# Recognition of a PqqD family protein by a nanobody

The target was a PqqD family protein, or possibly one domain of it, from an unclassified member of the Elusimicrobiota. Its binding site spanned helices and neighbouring strands, where acidic side chains lay among nonpolar ones.

Target sequence: MKKKAAGREAETYRHAPNVAWRRVEEEAVLLNVDTSAYYSLDPIAADIWERLGKGETVSRIVRRIAQEFETPEDRVAKDAEGLIQDLLKEELLTATPDD

Starting nanobody: QVQLQESGGGLVQPGGSLRLSCAASGFTVDEYSMSWVRQAPGEGREWVSSISLIGGRPYYADSVKGRFTIARDNVKNTLYLLMDSLKSDDTAVYYCARADGYLRNKFDSWGQGTQVTVSS

Predicted structure:
Amino acid sequence: MKKKAAGREAETYRHAPNVAWRRVEEEAVLLNVDTSAYYSLDPIAADIWERLGKGETVSRIVRRIAQEFETPEDRVAKDAEGLIQDLLKEELLTATPDD
Amino acid sequence: QVQLQESGGGLVQPGGSLRLSCAASGFTVDEYSMSWVRQAPGEGREWVSSISLIGGRPYYADSVKGRFTIARDNVKNTLYLLMDSLKSDDTAVYYCARADGYLRNKFDSWGQGTQVTVSS
Repeated sequence: MKKKAAGREAETYRHAPNVAWRRVEEEAVLLNVDTSAYYSLDPIAADIWERLGKGETVSRIVRRIAQEFETPEDRVAKDAEGLIQDLLKEELLTATPDD
Repeated sequence: QVQLQESGGGLVQPGGSLRLSCAASGFTVDEYSMSWVRQAPGEGREWVSSISLIGGRPYYADSVKGRFTIARDNVKNTLYLLMDSLKSDDTAVYYCARADGYLRNKFDSWGQGTQVTVSS
């Protein structure tokens, strides 16, 4: 995949229709029902996953996580982009069309 | 080569303490999800504790919460597990494990394990 443009604007996503998931203790467990592949997310990744599914923009998620955990925004942005790429690769997340 | 080397196990009485170490080479511990996993005799592997990849926050299985502390030293590239108030149920081989990426489905590297035995 070509690197996405460095769009820091409000980019939004949705959970893919083929994912079943829930919180288990502090983590989230994800199942791709089409492939039967099973995944887990650490506590902060799970929070990001939930916010993405609610339609929050990546920029807003990054600011909130950075603020809550006192972590530099650029570090959180790198991590959030990495998480989003992993989720897209496994078809657990879909990008929202511009309109 | 990626290597994980545990140490610090031993025999301890109930109520005692141990500190386990996991020296890592071939990668930096702050770029991966790092975990402690244990296996008691005749049982499957049980997750104990991790440091989250995002935010570097420790979190624990309910069975060890309040008694165990996970930490990492990025300068020494080492993961630690400080175990307090040990109980016989904590007897197990303790493994250090690494997972790649933010979306995990398995650990891709394991240490050899260190034996912890809690007995009166």

All structures and binding effects here were model predictions, and experiments might show otherwise. Numbering is sequential along each chain and follows no antibody scheme.

At the start, the binder's CDR2 loop lay around target D42 and I44, while CDR3 reached from the target strand at Y39 and S40 to the helix bearing D79 and D86. Each mutant was made from, and compared with, the best design so far, called the template.

## Y102→L

The binder was changed by Y102→L in CDR3, and what followed for predicted binding was severe impairment. The tyrosine had rested against target D79, G82 and L83, hydrogen bonding to D79 and, through its backbone, to D86. The mutant could not be placed reliably on the target. Leucine has neither ring nor hydroxyl, and either loss could have mattered.

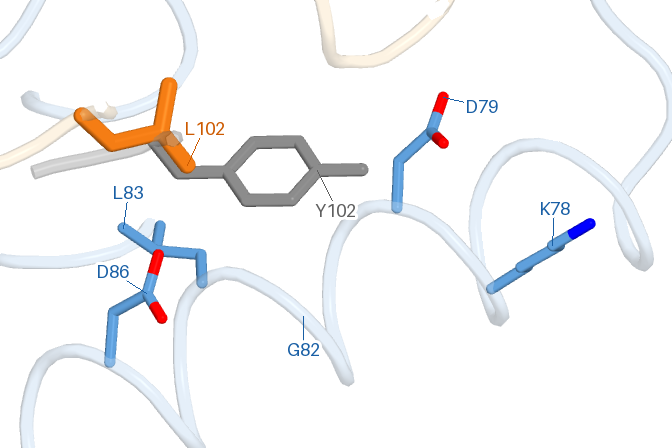
Y102→L, with the old side chain in gray, the new one in orange, and target K78, D79, G82, L83 and D86 in blue. Throughout, dashed lines are the polar contacts of just the one model drawn; the text goes by what most predictions agree on, which may be fewer bonds.

## G101→P

The mutation evaluated was G101→P in CDR3, and the result was a far looser predicted binder than the template. Glycine had only grazed target D86, and proline made no lasting contact. In CDR2, R57 gained a salt bridge with target E26, but hydrogen bonds to target D42 and F69 disappeared. Proline's rigid backbone may have shifted how the whole binder sat.

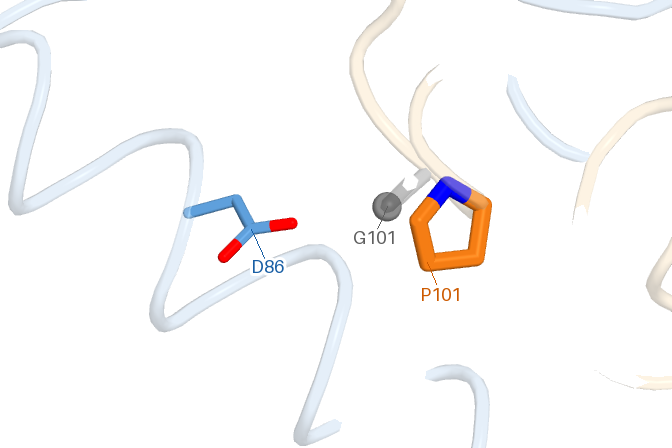
G101→P beside target D86.

## L103→I

Compared with the template, the binder carrying L103→I in CDR3 showed a gain in predicted affinity. Both isomers lay against target Y39, L41, D86, L87 and E90, although isoleucine gave up the contact with L92 and a backbone hydrogen bond to D86. Its branching may have suited this partly nonpolar patch, but the contacts did not explain the gain. This mutant became the template.

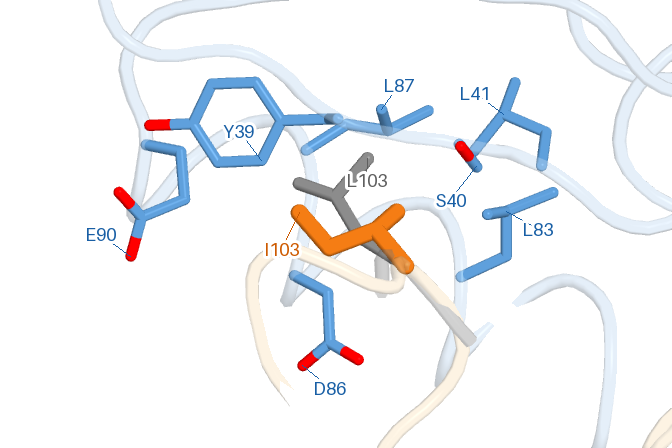
L103→I among target Y39, L41, D86, L87 and E90.

## I54→L

The I54→L mutation in CDR2 was predicted to leave the binder much less able to bind. Isoleucine had touched target I44, A45, D79 and L83 and made a backbone hydrogen bond to D42. Leucine kept only I44 and D79, which suggested a poorer fit within the loop as it then stood.

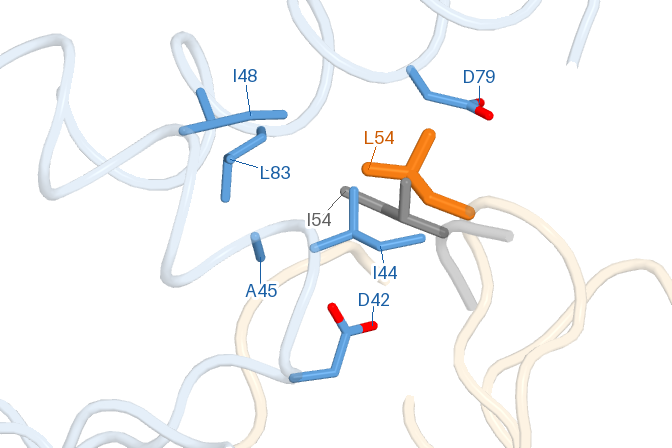
I54→L near target D42, I44, A45, D79 and L83.

## G55→L

The model suggested that G55→L in CDR2 enhanced recognition. Where glycine had scarcely reached target I44, leucine nestled against I44, F69 and V76, and its backbone hydrogen bonded to D79. Covering this nonpolar patch probably supplied the gain. Binder S52 and N105 also acquired hydrogen bonds to target D42 and the S40 backbone, respectively, while binder L53 lost its bond to D42. The mutation joined L103→I in the template.

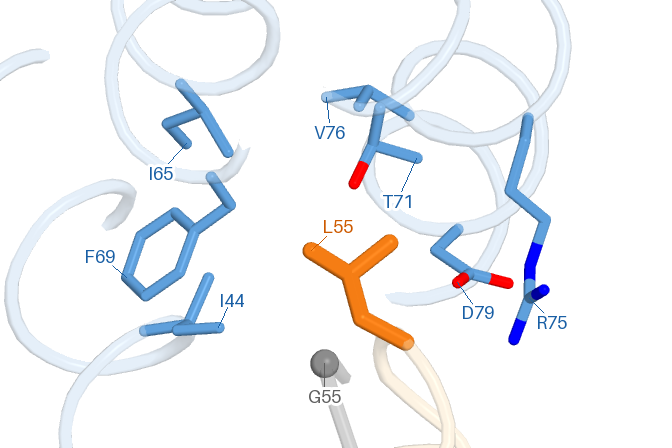
G55→L among target I44, F69, V76 and D79.

## A99→T

The binder was altered by A99→T in CDR3, and the computed consequence was impaired binding. Neither residue made sustained contact with the target. Further along the loop, N105 lost its hydrogen bond to target S40, and K106 no longer lay against target Y39 and E90. The branched threonine may have acted indirectly, by disturbing the loop's shape.

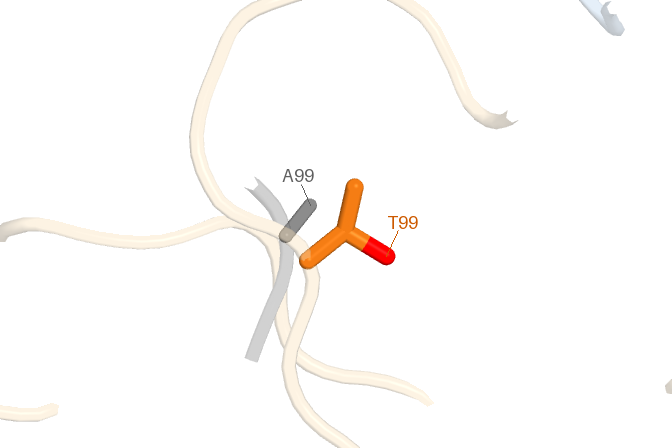
A99→T, with no target residue near enough to be drawn.

## V29→I

When V29→I in CDR1 was evaluated, the mutant was predicted to bind about as tightly as the template. Neither side chain engaged the target, so the extra methylene presumably had little to influence. The template kept valine.

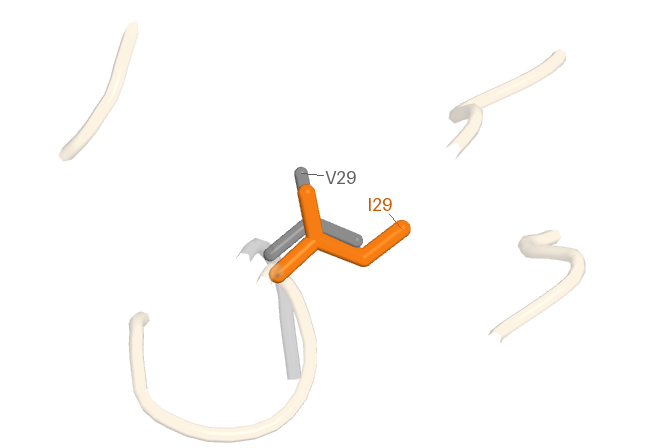
V29→I, with no target residue within drawing range.

## S52→R

Relative to the template, the binder carrying S52→R in CDR2 showed a loss of modelled affinity. Serine had hydrogen bonded to target D42, whereas arginine merely leaned on it and formed a salt bridge with target E27. Binder N105 and K106 also lost contacts. The new charge pair apparently did not repay the disturbance of fitting in a much longer side chain.

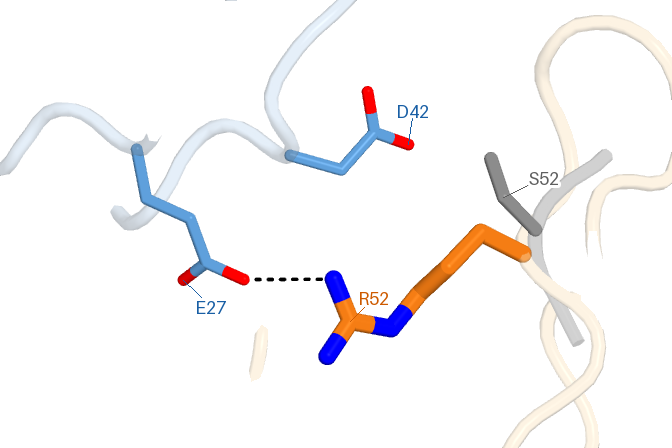
S52→R with target E27 and D42.

## L53→Y

The L53→Y mutation in CDR2 was expected to leave the binder far less able to bind. Leucine and tyrosine alike only brushed target R75 and D79, so local contacts did not account for the drop. Binder N105 and K106 again lost contacts, hinting that the larger ring altered the binder's seating.

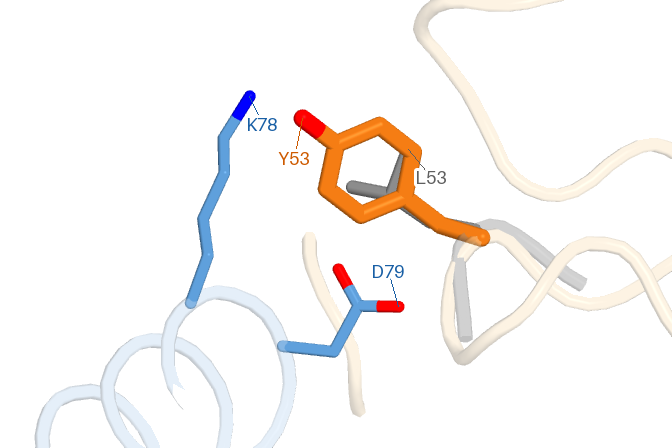
L53→Y near target K78 and D79.

## R104→A

Modelling suggested that R104→A in CDR3 had no appreciable effect on recognition. Alanine gave up the salt bridge with target E27 but stayed against target S40 and kept the hydrogen bond between their backbones. The salt bridge thus seemed dispensable, perhaps offset as binder W47 and Y59 came to touch E27. The template retained arginine.

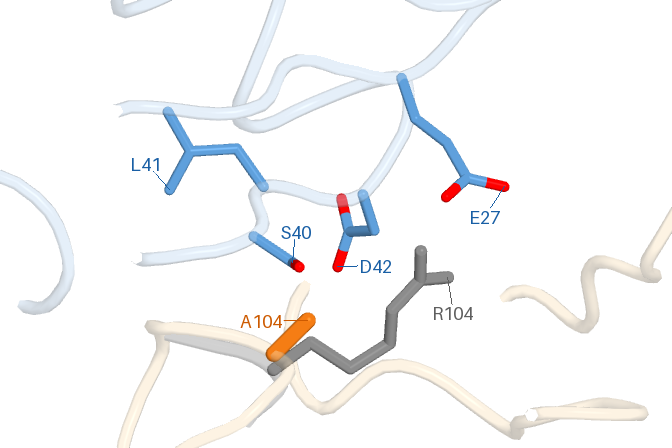
R104→A with target E27, S40, L41 and D42.

## Y59→N

The binder was changed by Y59→N in CDR2, with no net effect on predicted binding. Tyrosine had covered target D42 and P43, while asparagine touched only P43, and binder L55 picked up a contact with target R75. The ring appeared to be inessential. The mutation was not carried forward.

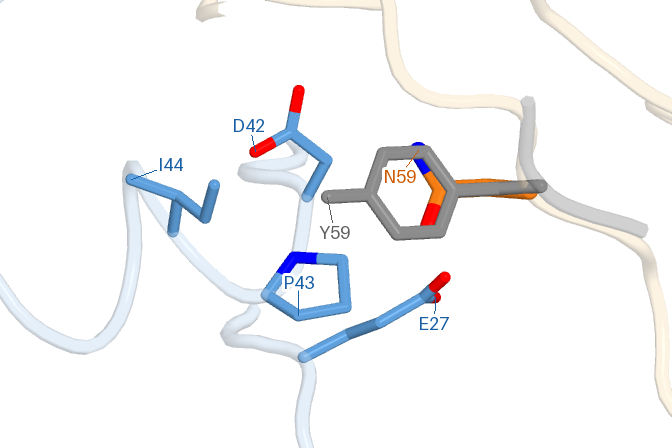
Y59→N near target E27, D42, P43 and I44.

## L55→K

The mutation under evaluation was L55→K, and it yielded a far looser binder in the model. Leucine had lain against target I44, F69 and V76, but with lysine no dependable bound arrangement emerged. Although the site was acidic, this patch was nonpolar, and stripping water from a charged amine there would probably be costly.

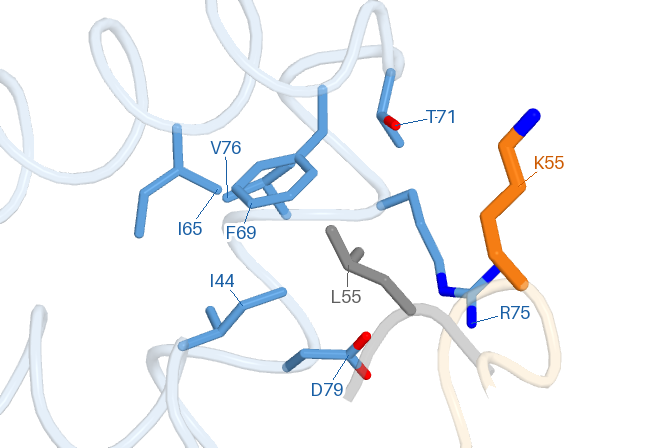
L55→K laid onto the template's pose, among target I44, F69, V76 and D79.

## L55→E

Against the template, the binder carrying L55→E showed a large loss of predicted affinity. It too had no reliable placement. Glutamate would have brought a charge into leucine's nonpolar patch, with possible repulsion from target D79. The failure of both charges pointed to a need for hydrophobic character.

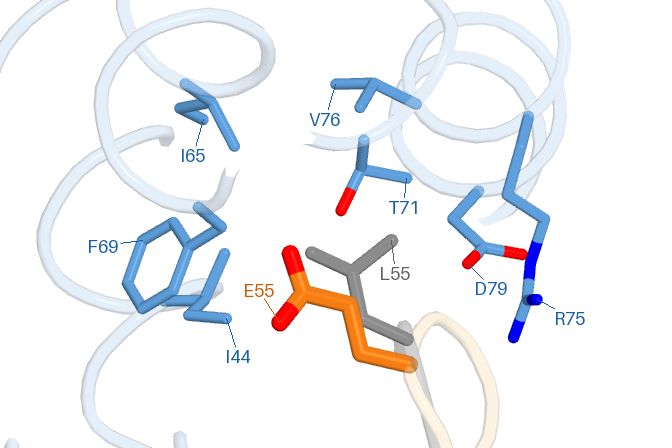
L55→E laid onto the template's pose, among target I44, F69, V76 and D79.

## I103→P

The I103→P mutant was predicted to be much less able to bind. Proline kept isoleucine's contacts with target Y39 and D86 but lost the nonpolar L41 and L87. Its binder neighbour Y102 also lost the hydrogen bond to target D79. The short, constrained ring probably both underfilled the patch and distorted the loop.

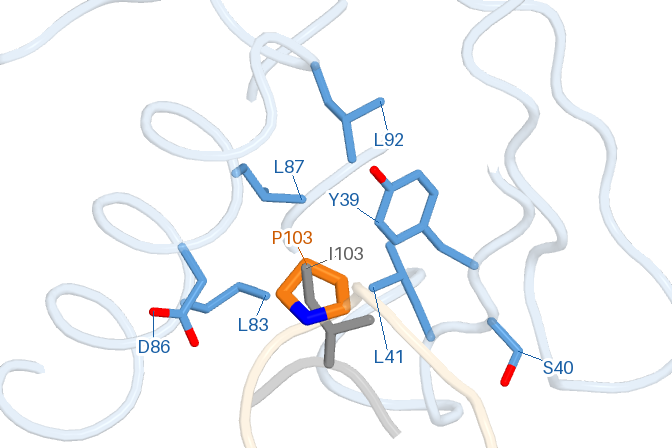
I103→P among target Y39, L41, D86 and L87.

## R104→H

The model indicated that R104→H hindered recognition. Histidine preserved the backbone hydrogen bond with target S40, but lost the packing against it and the salt bridge with target E27. Binder N105 also lost its hydrogen bonds to the backbone of target Y38 and S40. Since alanine had shed the salt bridge harmlessly, an awkward fit of the ring beside the strand was the likelier cause.

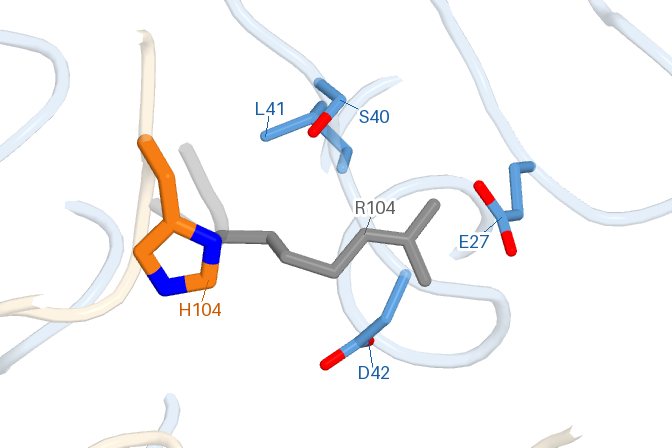
R104→H with target E27, S40, L41 and D42.

## I54→L in the presence of L55

The binder was changed by I54→L once more, and what followed for predicted binding was enhancement. In this template isoleucine touched only target I44 and A45; leucine held both and added I48 and D79. The sole sequence difference from the earlier attempt was G55→L, which plausibly repositioned the loop so that the same mutation now fitted. This mutant became the template.

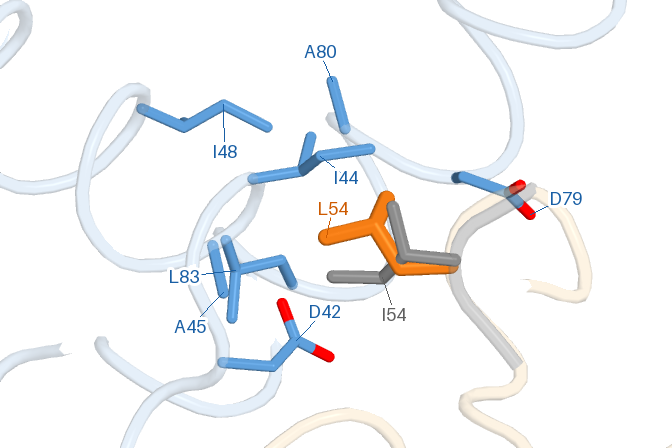
I54→L among target I44, A45, I48 and D79.

## Y59→W

On evaluation, Y59→W gave a binder computed to be about as tight as the template. Tryptophan kept tyrosine's contacts with target D42 and P43 and reached I44, while binder R57 lost its own contact with that residue. The exchange may have cancelled out, and tyrosine stayed.

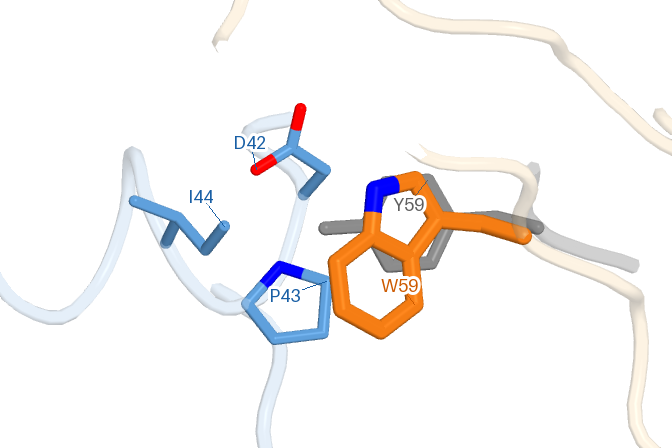
Y59→W beside target D42, P43 and I44.

## G101→L

In comparison to the template, the binder carrying G101→L showed a steep loss of expected affinity. Leucine pressed against target D86, which glycine had only skimmed. Because proline had also fared badly here, the loop probably needed glycine's small size or backbone freedom.

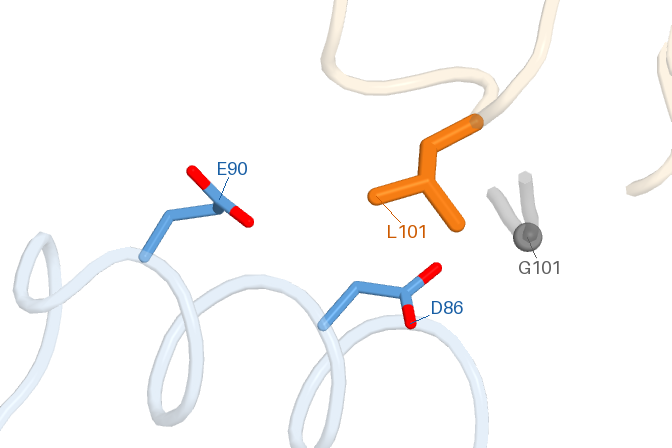
G101→L near target D86 and E90.

## The resulting design

The best design combined I54→L + G55→L + L103→I. It was predicted to bind far better than the starting nanobody, and its interface was modelled with confidence.

Final sequence: QVQLQESGGGLVQPGGSLRLSCAASGFTVDEYSMSWVRQAPGEGREWVSSISLLLGRPYYADSVKGRFTIARDNVKNTLYLLMDSLKSDDTAVYYCARADGYIRNKFDSWGQGTQVTVSS

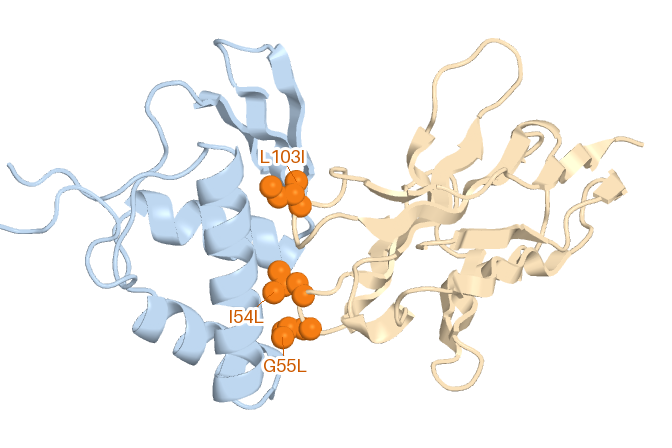
The whole final complex, with the target in pale blue, the binder in pale orange and the side chains that differ from the start as orange spheres.

## What the target asked of a binder

The predictions favored aliphatic side chains on the nonpolar patches of this acidic site. In CDR2, L55 covered target I44, F69, T71 and V76, and L54 reached target A45 and I48, though leucine surpassed isoleucine at 54 only with L55 present. In CDR3, I103 sat against target Y39, L41 and L87, while Y102 laid its ring on the helix and hydrogen bonded to target D79.

Among polar contacts, the favored designs had a small hydrogen-bonding residue at binder position 52 facing target D42, and bonds from binder 104 and 105 to the backbone of the target strand. Salt bridges to target E27 brought no evident benefit, and binder position 59 accepted both smaller and larger side chains.

The predictions argued against charge at binder position 55, leucine at 102, proline at 103, histidine at 104 and added bulk at 52. They also favored keeping binder L53, A99 and G101, where the replacements tried were costly even though these residues made little or no contact with the target.